# Changes to a minibinder against a Cytophagales DUF4783 domain-containing protein

The starting design, an 80-residue minibinder, was modelled with its helices 2 and 4 lying across the β-strands of a DUF4783 domain-containing protein from Cytophagales.

Target sequence: MKNVISVFIIALSVLIQTSDAQSSDQVLEETRRSLKSGSSRELARYFNEAVELGFDGQKASYSKTQAEFVIRNFFQQHPPTNFDFVHRGTSKEGIRYCIGKYSSTEGAYRVVLLIKPVQGKYLIDTMDFMKE

Starting design: MYEEVKKRIDELYDEIPDDDKDAKSLVRYVKSYADEYRDDEEKLEYIAELVEKIKEALEEGDKDKAYEYLFEYLRKLRGE

Folding the sequences together gives this model.
């Protein structure tokens, strides 16, 4: 009985660690897909309760619901033709930071993306668009 | 202080090759914080430190380190 319980605890710990890594990669892939397709609704699924959005140096904190509308307006004004990550990293505290390129018909934006662990999930904390 | 920090950022930007879009965008992003905090001397000191650390990392060809410095200093600027 003791040996079986110990094995389950060890295995459960490994699964939890693996699941957290998959969740951050999963959020990054869904974010890439949503930005590429211009889907504010799909993107907003991964917004934290409060998210900082920035556009060419003008930054504000928005509720999740407000951020969806703000991003929808951006997608309407600058419809995406492509989005890809240029750089990805992880801080010592497990924060995923990413740099991407958002392409639209009239130009491109460099995107700074921060994803933080929040209560066992990974959620978008920051998304800033800087025109190239 | 703002004008001095802005001058240092603009000089770093001009030193980066035109085809290195990632590094240019990084420095423009830092400039956006200097502009936001132009009346905040303490935060401008953090930004001046960040500019020098990014310059050092870029001269070493270590863009990952430059991004690590950026995110470390963003915590300081946000009061974390």
């Amino acid at each position: 009985m003791k040996n079986v319980i110990s094995v389950f605890i060890i295995a459960l710990s490994v699964l939890i660690q693996t699941s957290d890594a998959q969740s951050s990669d999963q959020v990054l892939e869904e974010t890439r897909r949503s930005l590429k397709s211009g889907s504010s609704r799909e993107l907003a699924r991964y917004f934290n309760e409060a998210v900082e959005l920035g556009f060419d140096g003008q930054k504000a904190s928005y509720s999740k619901t407000q951020a969806e509308f703000v991003i929808r307006n951006f997608f309407q004004q600058h419809p995406p033709t492509n989005f890809d990550f240029v750089h990805r990293g992880t801080s010592k505290e497990g924060i995923r930071y990413c740099i991407g390129k958002y392409s639209s018909t009239e130009g491109a934006y460099r995107v700074v993306l921060l994803i933080k662990p929040v209560q066992g999930k990974y959620l978008i904390d920051t998304m800033d668009f800087m025109k190239e | 202080m703002y004008e001095e920090v802005k001058k240092r950022i603009d000089e770093l930007y001009d030193e980066i090759p035109d085809d290195d879009k990632d590094a240019k965008s990084l420095v423009r992003y830092v400039k956006s914080y200097a502009d936001e905090y132009r009346d905040d001397e303490e935060k401008l000191e953090y930004i001046a430190e960040l500019v020098e650390k990014i310059k050092e990392a870029l001269e070493e060809g270590d863009k990952d380190k430059a991004y690590e410095y950026l995110f470390e200093y963003l915590r300081k600027l946000r009061g974390e």

On binder helix 2, Tyr29 rested on target Val112, Asp128 and Met130, flanked by salt bridges from Asp22 to target Arg110 and from Glu36 to target Lys59. On helix 4, Tyr67 covered target His87 and Ile99, Phe71 met target Tyr97, Val112 and Leu114, and Arg78 paired with target Glu52 and Asp125.

All structures and outcomes here were computed, not measured, with each change judged by how a structure prediction rated the interface. Every variant was made from, and compared with, the working design, meaning the best so far.

## Arg28Asn

Arg28Asn left predicted binding about the same. The helix 2 arginine had lain against target Met130 and hydrogen-bonded to the backbone of target Lys131, while the shorter asparagine only grazed Met130. Those contacts appeared dispensable, and the starting design was retained.

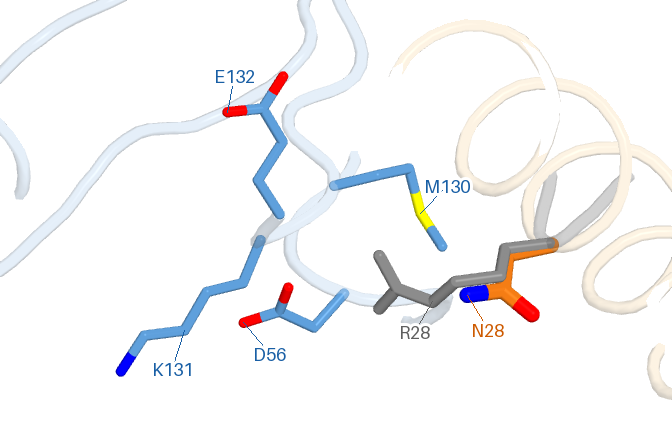
Arg28Asn near target Met130 and Lys131, with the old side chain gray, the new one orange and target residues blue. Each close-up shows one of several predicted models, with close polar atoms joined by dashes; the discussion ignores those that don't recur across predictions.

## Phe71His

Phe71His was predicted to weaken binding. Phenylalanine had sat on target Tyr97, Val112 and Leu114, but the histidine variant could not be placed with confidence. A polar ring probably suited this hydrophobic patch poorly, and Phe71 stayed.

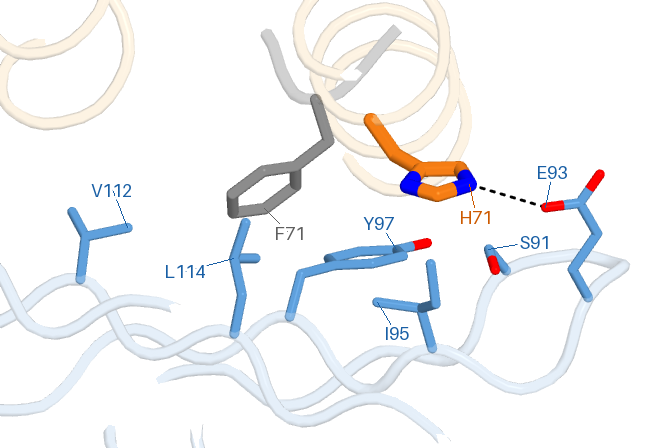
Phe71His with target Tyr97, Val112 and Leu114.

## Glu36Trp

With Glu36Trp, predicted binding was essentially unchanged. The helix 2 salt bridge to target Lys59 gave way to tryptophan packing against target Gln58 and Lys59. Either kind of contact seemed acceptable, and the change was not kept.

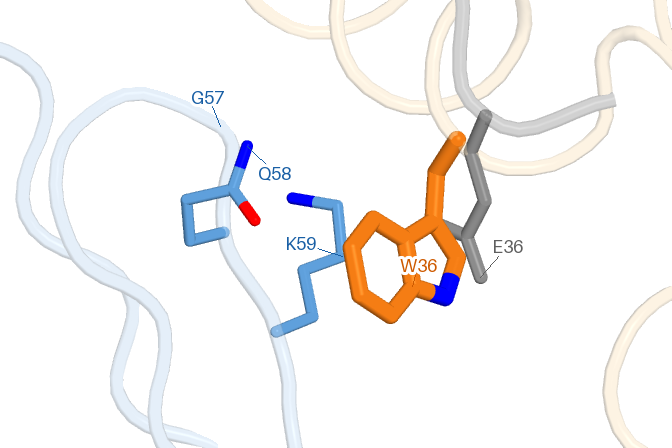
Glu36Trp beside target Gln58 and Lys59.

## Glu36Phe/Tyr67Glu

Glu36Phe/Tyr67Glu was predicted to diminish binding and was discarded. No reliable pose emerged to show what replaced the salt bridge to target Lys59 or the tyrosine's packing on target His87 and Ile99. Since position 36 had tolerated tryptophan, a charge near Ile99 was the likelier cause, though it was not tested alone.

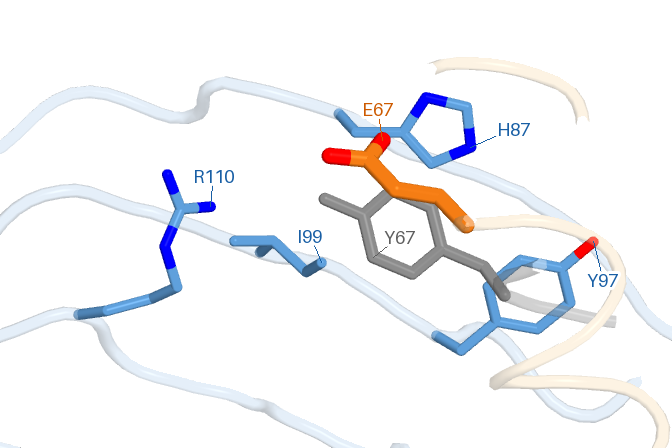
Tyr67Glu with target His87, Ile99 and Arg110.

## Tyr29Ile/Glu36Ala

Tyr29Ile/Glu36Ala made little difference to predicted binding. Isoleucine lost the tyrosine's hydrogen bond to target Asp128 but packed against target Ile99, Arg110, Val112 and Met130, while binder Tyr33 took over the bond to Asp128. Alanine touched target Gly57 instead of pairing with Lys59. Gains and losses may have cancelled, and neither change was kept.

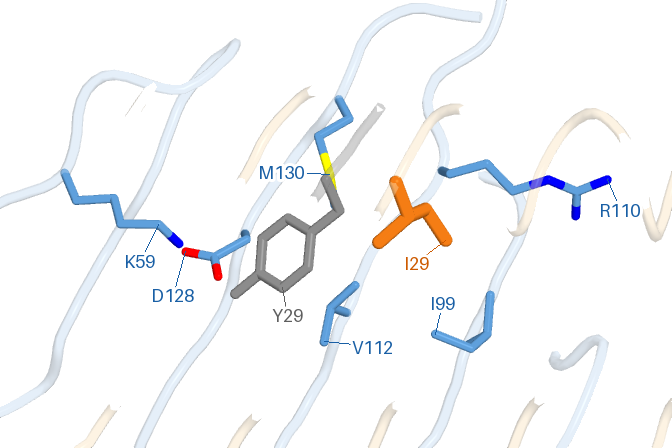
Tyr29Ile among target Ile99, Arg110, Val112, Asp128 and Met130.

## Ser25Thr/Asp64Gln

Ser25Thr/Asp64Gln was predicted to strengthen binding greatly, and it became the working design. On helix 2, serine had touched only target Arg110, whereas threonine, with its extra methyl group, also reached target Met130. On helix 4, glutamine preserved the aspartate's hydrogen bond to target His87 without its packing or charge. This variant alone could not apportion the credit.

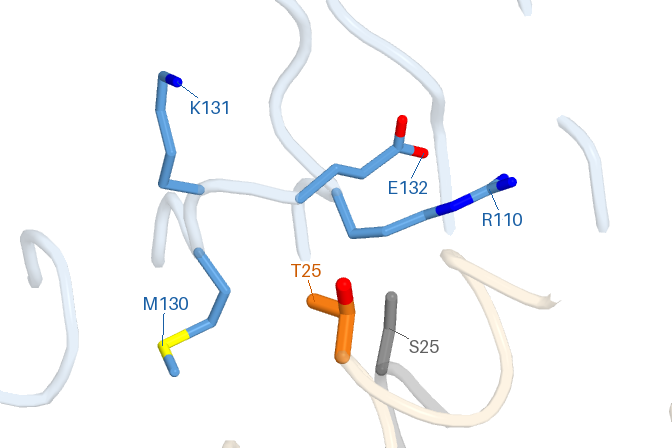
Ser25Thr with target Arg110 and Met130.

## Thr25Ser

Predicted binding was weaker after the reversal Thr25Ser. Serine again reached target Arg110 but not Met130, and binder Asp22 stopped packing against Arg110. Because Gln64 was still present, this showed that threonine itself contributed, plausibly by filling space beside the methionine. Thr25 remained.

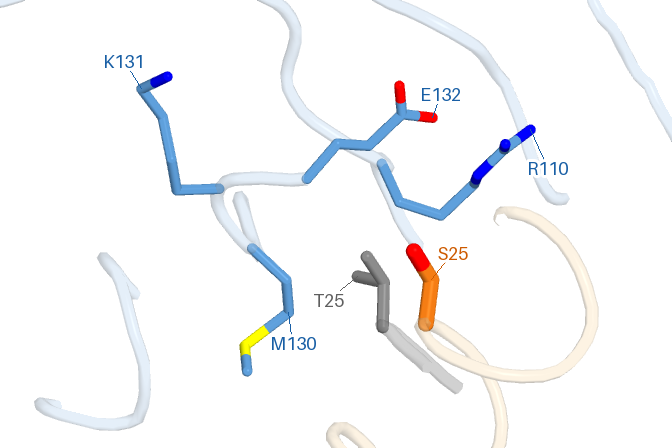
Thr25Ser with target Arg110 and Met130.

## Phe71Leu

Phe71Leu had no appreciable effect on predicted binding. In the working design the ring lay on target His87, Tyr97, Cys98 and Ile99. Leucine instead met target Ile95 and Leu114 in a shifted pose, with binder Asp22 and Thr25 now against target Ile99. An aliphatic side chain could apparently serve if the binder moved, but phenylalanine was retained.

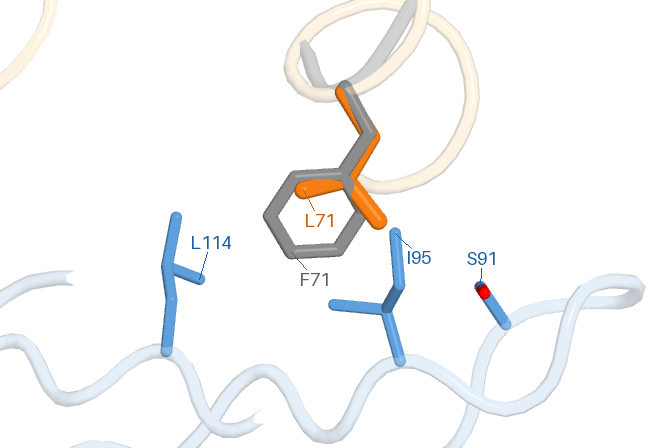
Phe71Leu near target Ile95 and Leu114, with the old binder laid onto the new pose.

## Gln64Asn/Phe71Ile

Gln64Asn/Phe71Ile was predicted to weaken binding and was set aside. Asparagine hydrogen-bonded to target Tyr97 instead of His87, and isoleucine touched target Ile95 and Tyr97, giving up the ring's contacts with His87, Cys98 and Ile99. Both smaller side chains had left His87, but either could have been responsible.

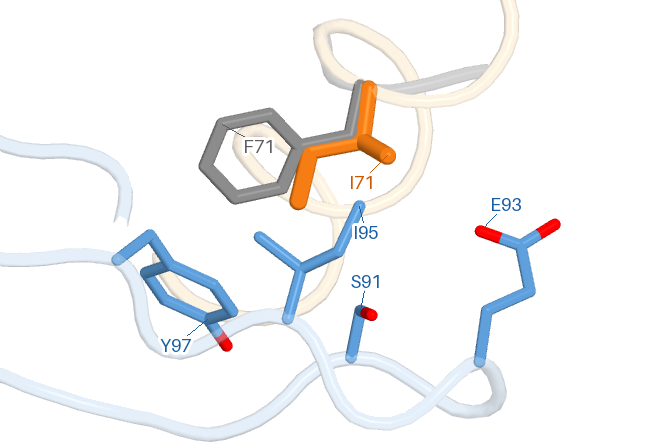
Phe71Ile near target Ile95 and Tyr97, with the old binder laid onto the new pose.

## Tyr29Phe

Tyr29Phe was predicted to diminish binding, so it was dropped. The ring still covered target Val112, Asp128 and Met130 and added Thr126, but without a hydroxyl it could not hydrogen-bond to Asp128. The pose also shifted, separating binder Thr25 from target Met130. That rearrangement may have mattered more than the lost bond, which the earlier isoleucine variant had also lacked.

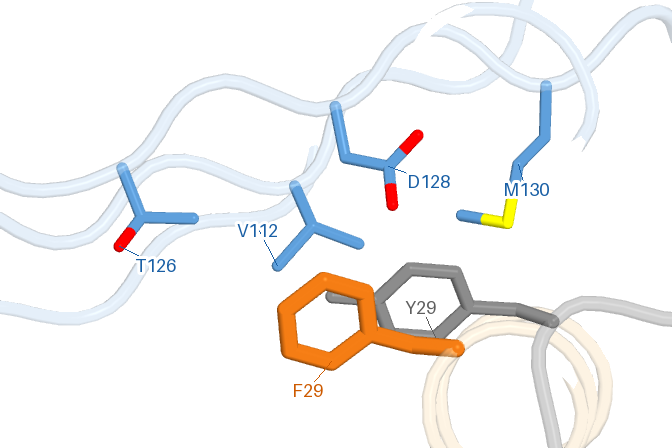
Tyr29Phe with target Val112, Thr126, Asp128 and Met130.

## Tyr29Gln

Predicted binding was stronger with Tyr29Gln, which was carried forward. Glutamine kept only the contact with target Met130, giving up Val112 and Asp128, while on helix 4 Glu68 gained packing and a hydrogen bond with target His87. The local contacts did not explain the gain, although a slimmer, flexible side chain may have let the helices settle better.

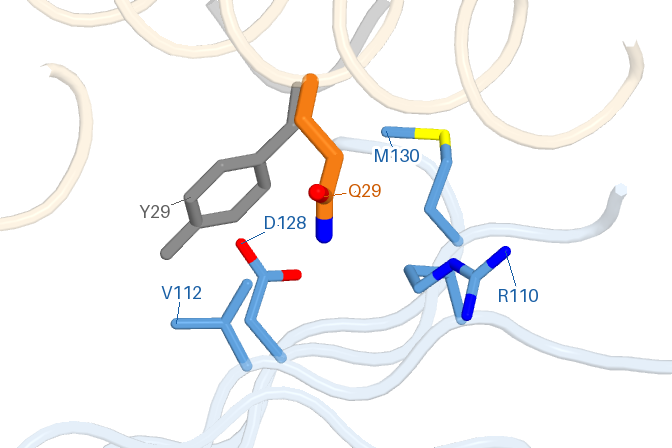
Tyr29Gln with target Arg110, Val112, Asp128 and Met130.

## Tyr67Asn

Tyr67Asn was predicted to boost binding and joined the working design. Tyrosine had spread over target Val86, His87 and Ile99. Asparagine stayed on His87 and hydrogen-bonded to target Arg110, which also gained packing from binder Leu26 and a hydrogen bond from binder Gln29. Replacing the ring with a small amide seemed to let both helices gather around this arginine.

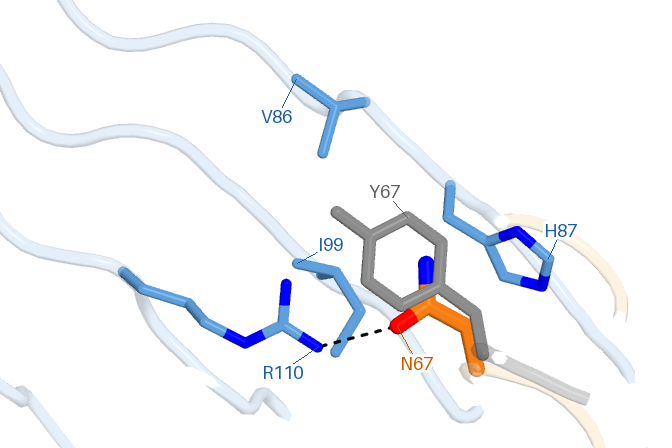
Tyr67Asn with target Val86, His87, Ile99 and Arg110.

## Leu70Phe/Arg75Leu

Leu70Phe/Arg75Leu was predicted to strengthen binding, and both helix 4 changes were adopted. Leu70 had only brushed target Ile99 and Arg110, whereas phenylalanine packed against target Val112. Arg75 had rested on target Tyr97, and its leucine replacement met target Ile95. Binder Glu68 gained a hydrogen bond to Tyr97 as binder Glu80 lost one. Better hydrophobic coverage was a reasonable explanation, though neither change was isolated.

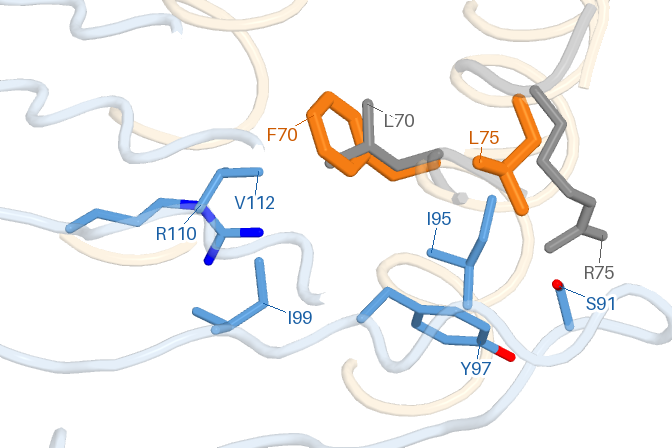
Leu70Phe/Arg75Leu with target Ile95, Tyr97 and Val112.

## Asp22Glu/Gln29Glu

Predicted binding held roughly steady with Asp22Glu/Gln29Glu. Position 22 lost its salt bridge to target Arg110, while Glu29 formed one in place of the glutamine's hydrogen bond. However, Glu29 also sat near the like charge of target Asp128, which may have offset any benefit. The pair was not kept.

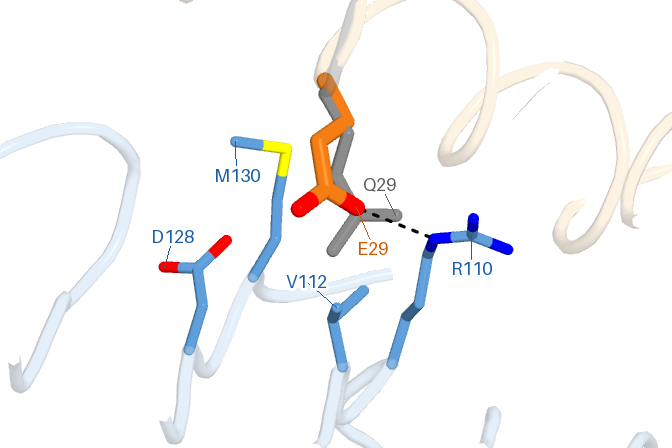
Gln29Glu with target Arg110, Asp128 and Met130.

## Arg28Gly/Phe70Tyr

Predicted binding was far weaker with Arg28Gly/Phe70Tyr, and the pair was discarded. Glycine lost the hydrogen bond to the backbone of target Lys131 and most contact with Met130. Tyrosine still lay on target Val112, and binder Arg78 lost its salt bridge to target Glu52. Since asparagine had been tolerated at 28, the lost arginine contacts seemed insufficient as a cause. Glycine may have destabilized helix 2, or the tyrosine hydroxyl may have fitted poorly in hydrophobic surroundings.

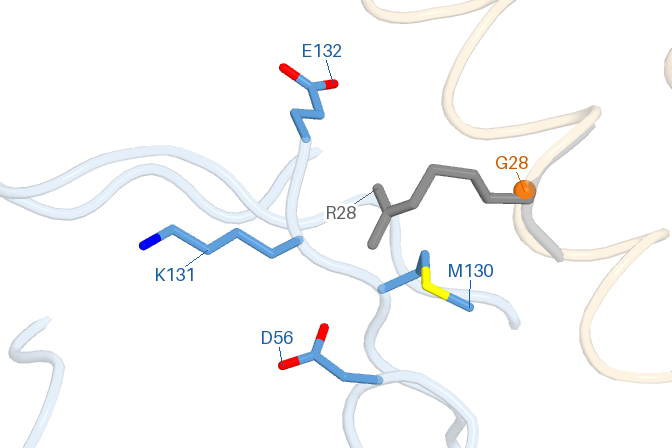
Arg28Gly near target Met130 and Lys131.

## Glu68Gln/Glu80Asp

Glu68Gln/Glu80Asp was predicted to weaken binding and was not adopted. Glu68 had packed against and hydrogen-bonded to target His87 and Tyr97, but glutamine scarcely reached His87. In the binder's terminal loop, the shorter Asp80 still touched target Ile95 but lost the salt bridge to target Lys116. Either loss could have accounted for the decline.

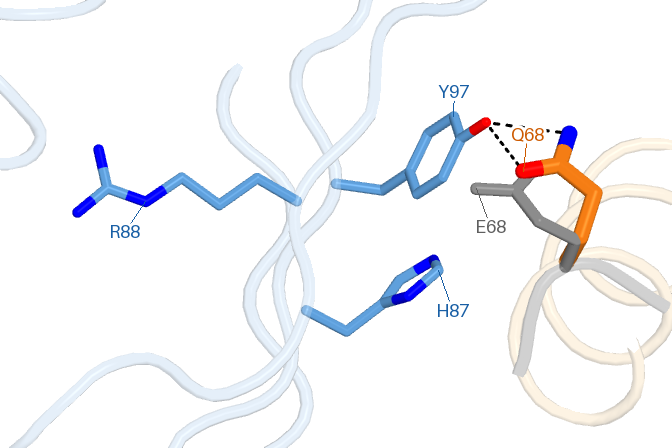
Glu68Gln with target His87 and Tyr97.

## Arg28Glu

The charge reversal Arg28Glu left predicted binding much as it was, and Arg28 stayed. Glutamate kept the packing on target Met130 without the hydrogen bond to Lys131. The salt bridge between binder Arg78 and target Glu52 disappeared here too, suggesting that its loss had not by itself caused the glycine variant's steep decline.

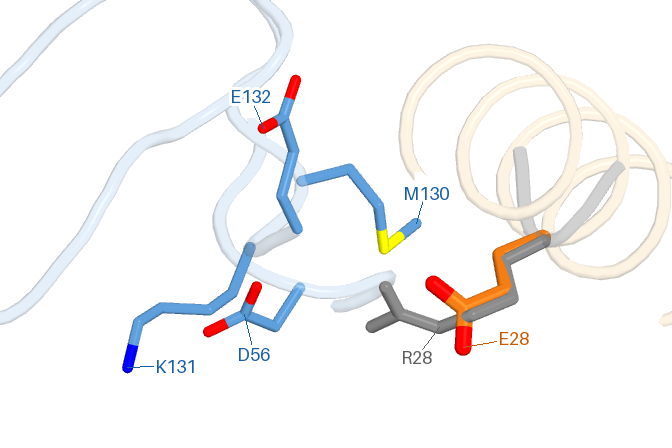
Arg28Glu near target Met130 and Lys131.

## Asp22Glu

On its own, Asp22Glu was neutral for predicted binding and was not kept. The longer side chain lost the salt bridge to target Arg110 and only skimmed target Val86, but it also escaped the like charge of target Glu132. Binder Gln29 gained a hydrogen bond to target Asp128. These effects may have balanced out.

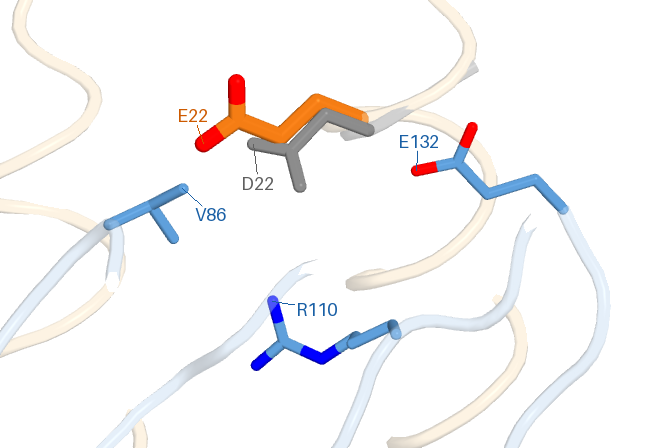
Asp22Glu with target Val86, Arg110 and Glu132.

## The final design

The best design overall carried Ser25Thr/Tyr29Gln/Asp64Gln/Tyr67Asn/Leu70Phe/Arg75Leu. Its interface was modelled with confidence, and its predicted binding was far stronger than that of the starting design.

Final design: MYEEVKKRIDELYDEIPDDDKDAKTLVRQVKSYADEYRDDEEKLEYIAELVEKIKEALEEGDKQKANEYFFEYLLKLRGE

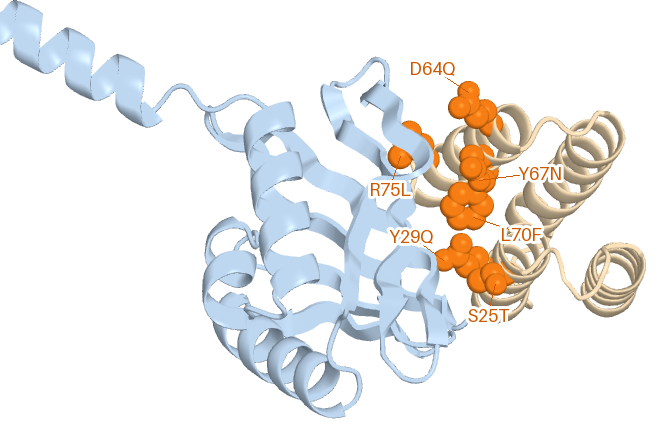
The whole final complex, with the target pale blue, the binder pale orange and side chains that differ from the start as orange spheres.

## What the predictions favor for this target

The predictions favored hydrophobic side chains on helix 4 over the target's Ile95, Tyr97, Ile99, Val112 and Leu114. Binder Phe71 occupied the middle of this patch, supported by Phe70 and Leu75, which were beneficial as a pair. Leucine at 71 was tolerated in a shifted pose, but histidine was disfavored.

Around target Arg110 and Met130, they favored modest polar side chains on the binder: threonine over serine at 25, and the amides Gln29 and Asn67 over tyrosines. Phenylalanine at 29 was worse than tyrosine. Binder Glu68, bonded to target His87 and Tyr97, and Glu80, paired with target Lys116, appeared worth preserving, although they were only changed together.

Binder positions 22, 28 and 36 tolerated the loss of their salt bridges or hydrogen bonds. Gly28 with Tyr70 was the clearest combination to avoid, and Phe36 with Glu67 and Asn64 with Ile71 were also disfavored.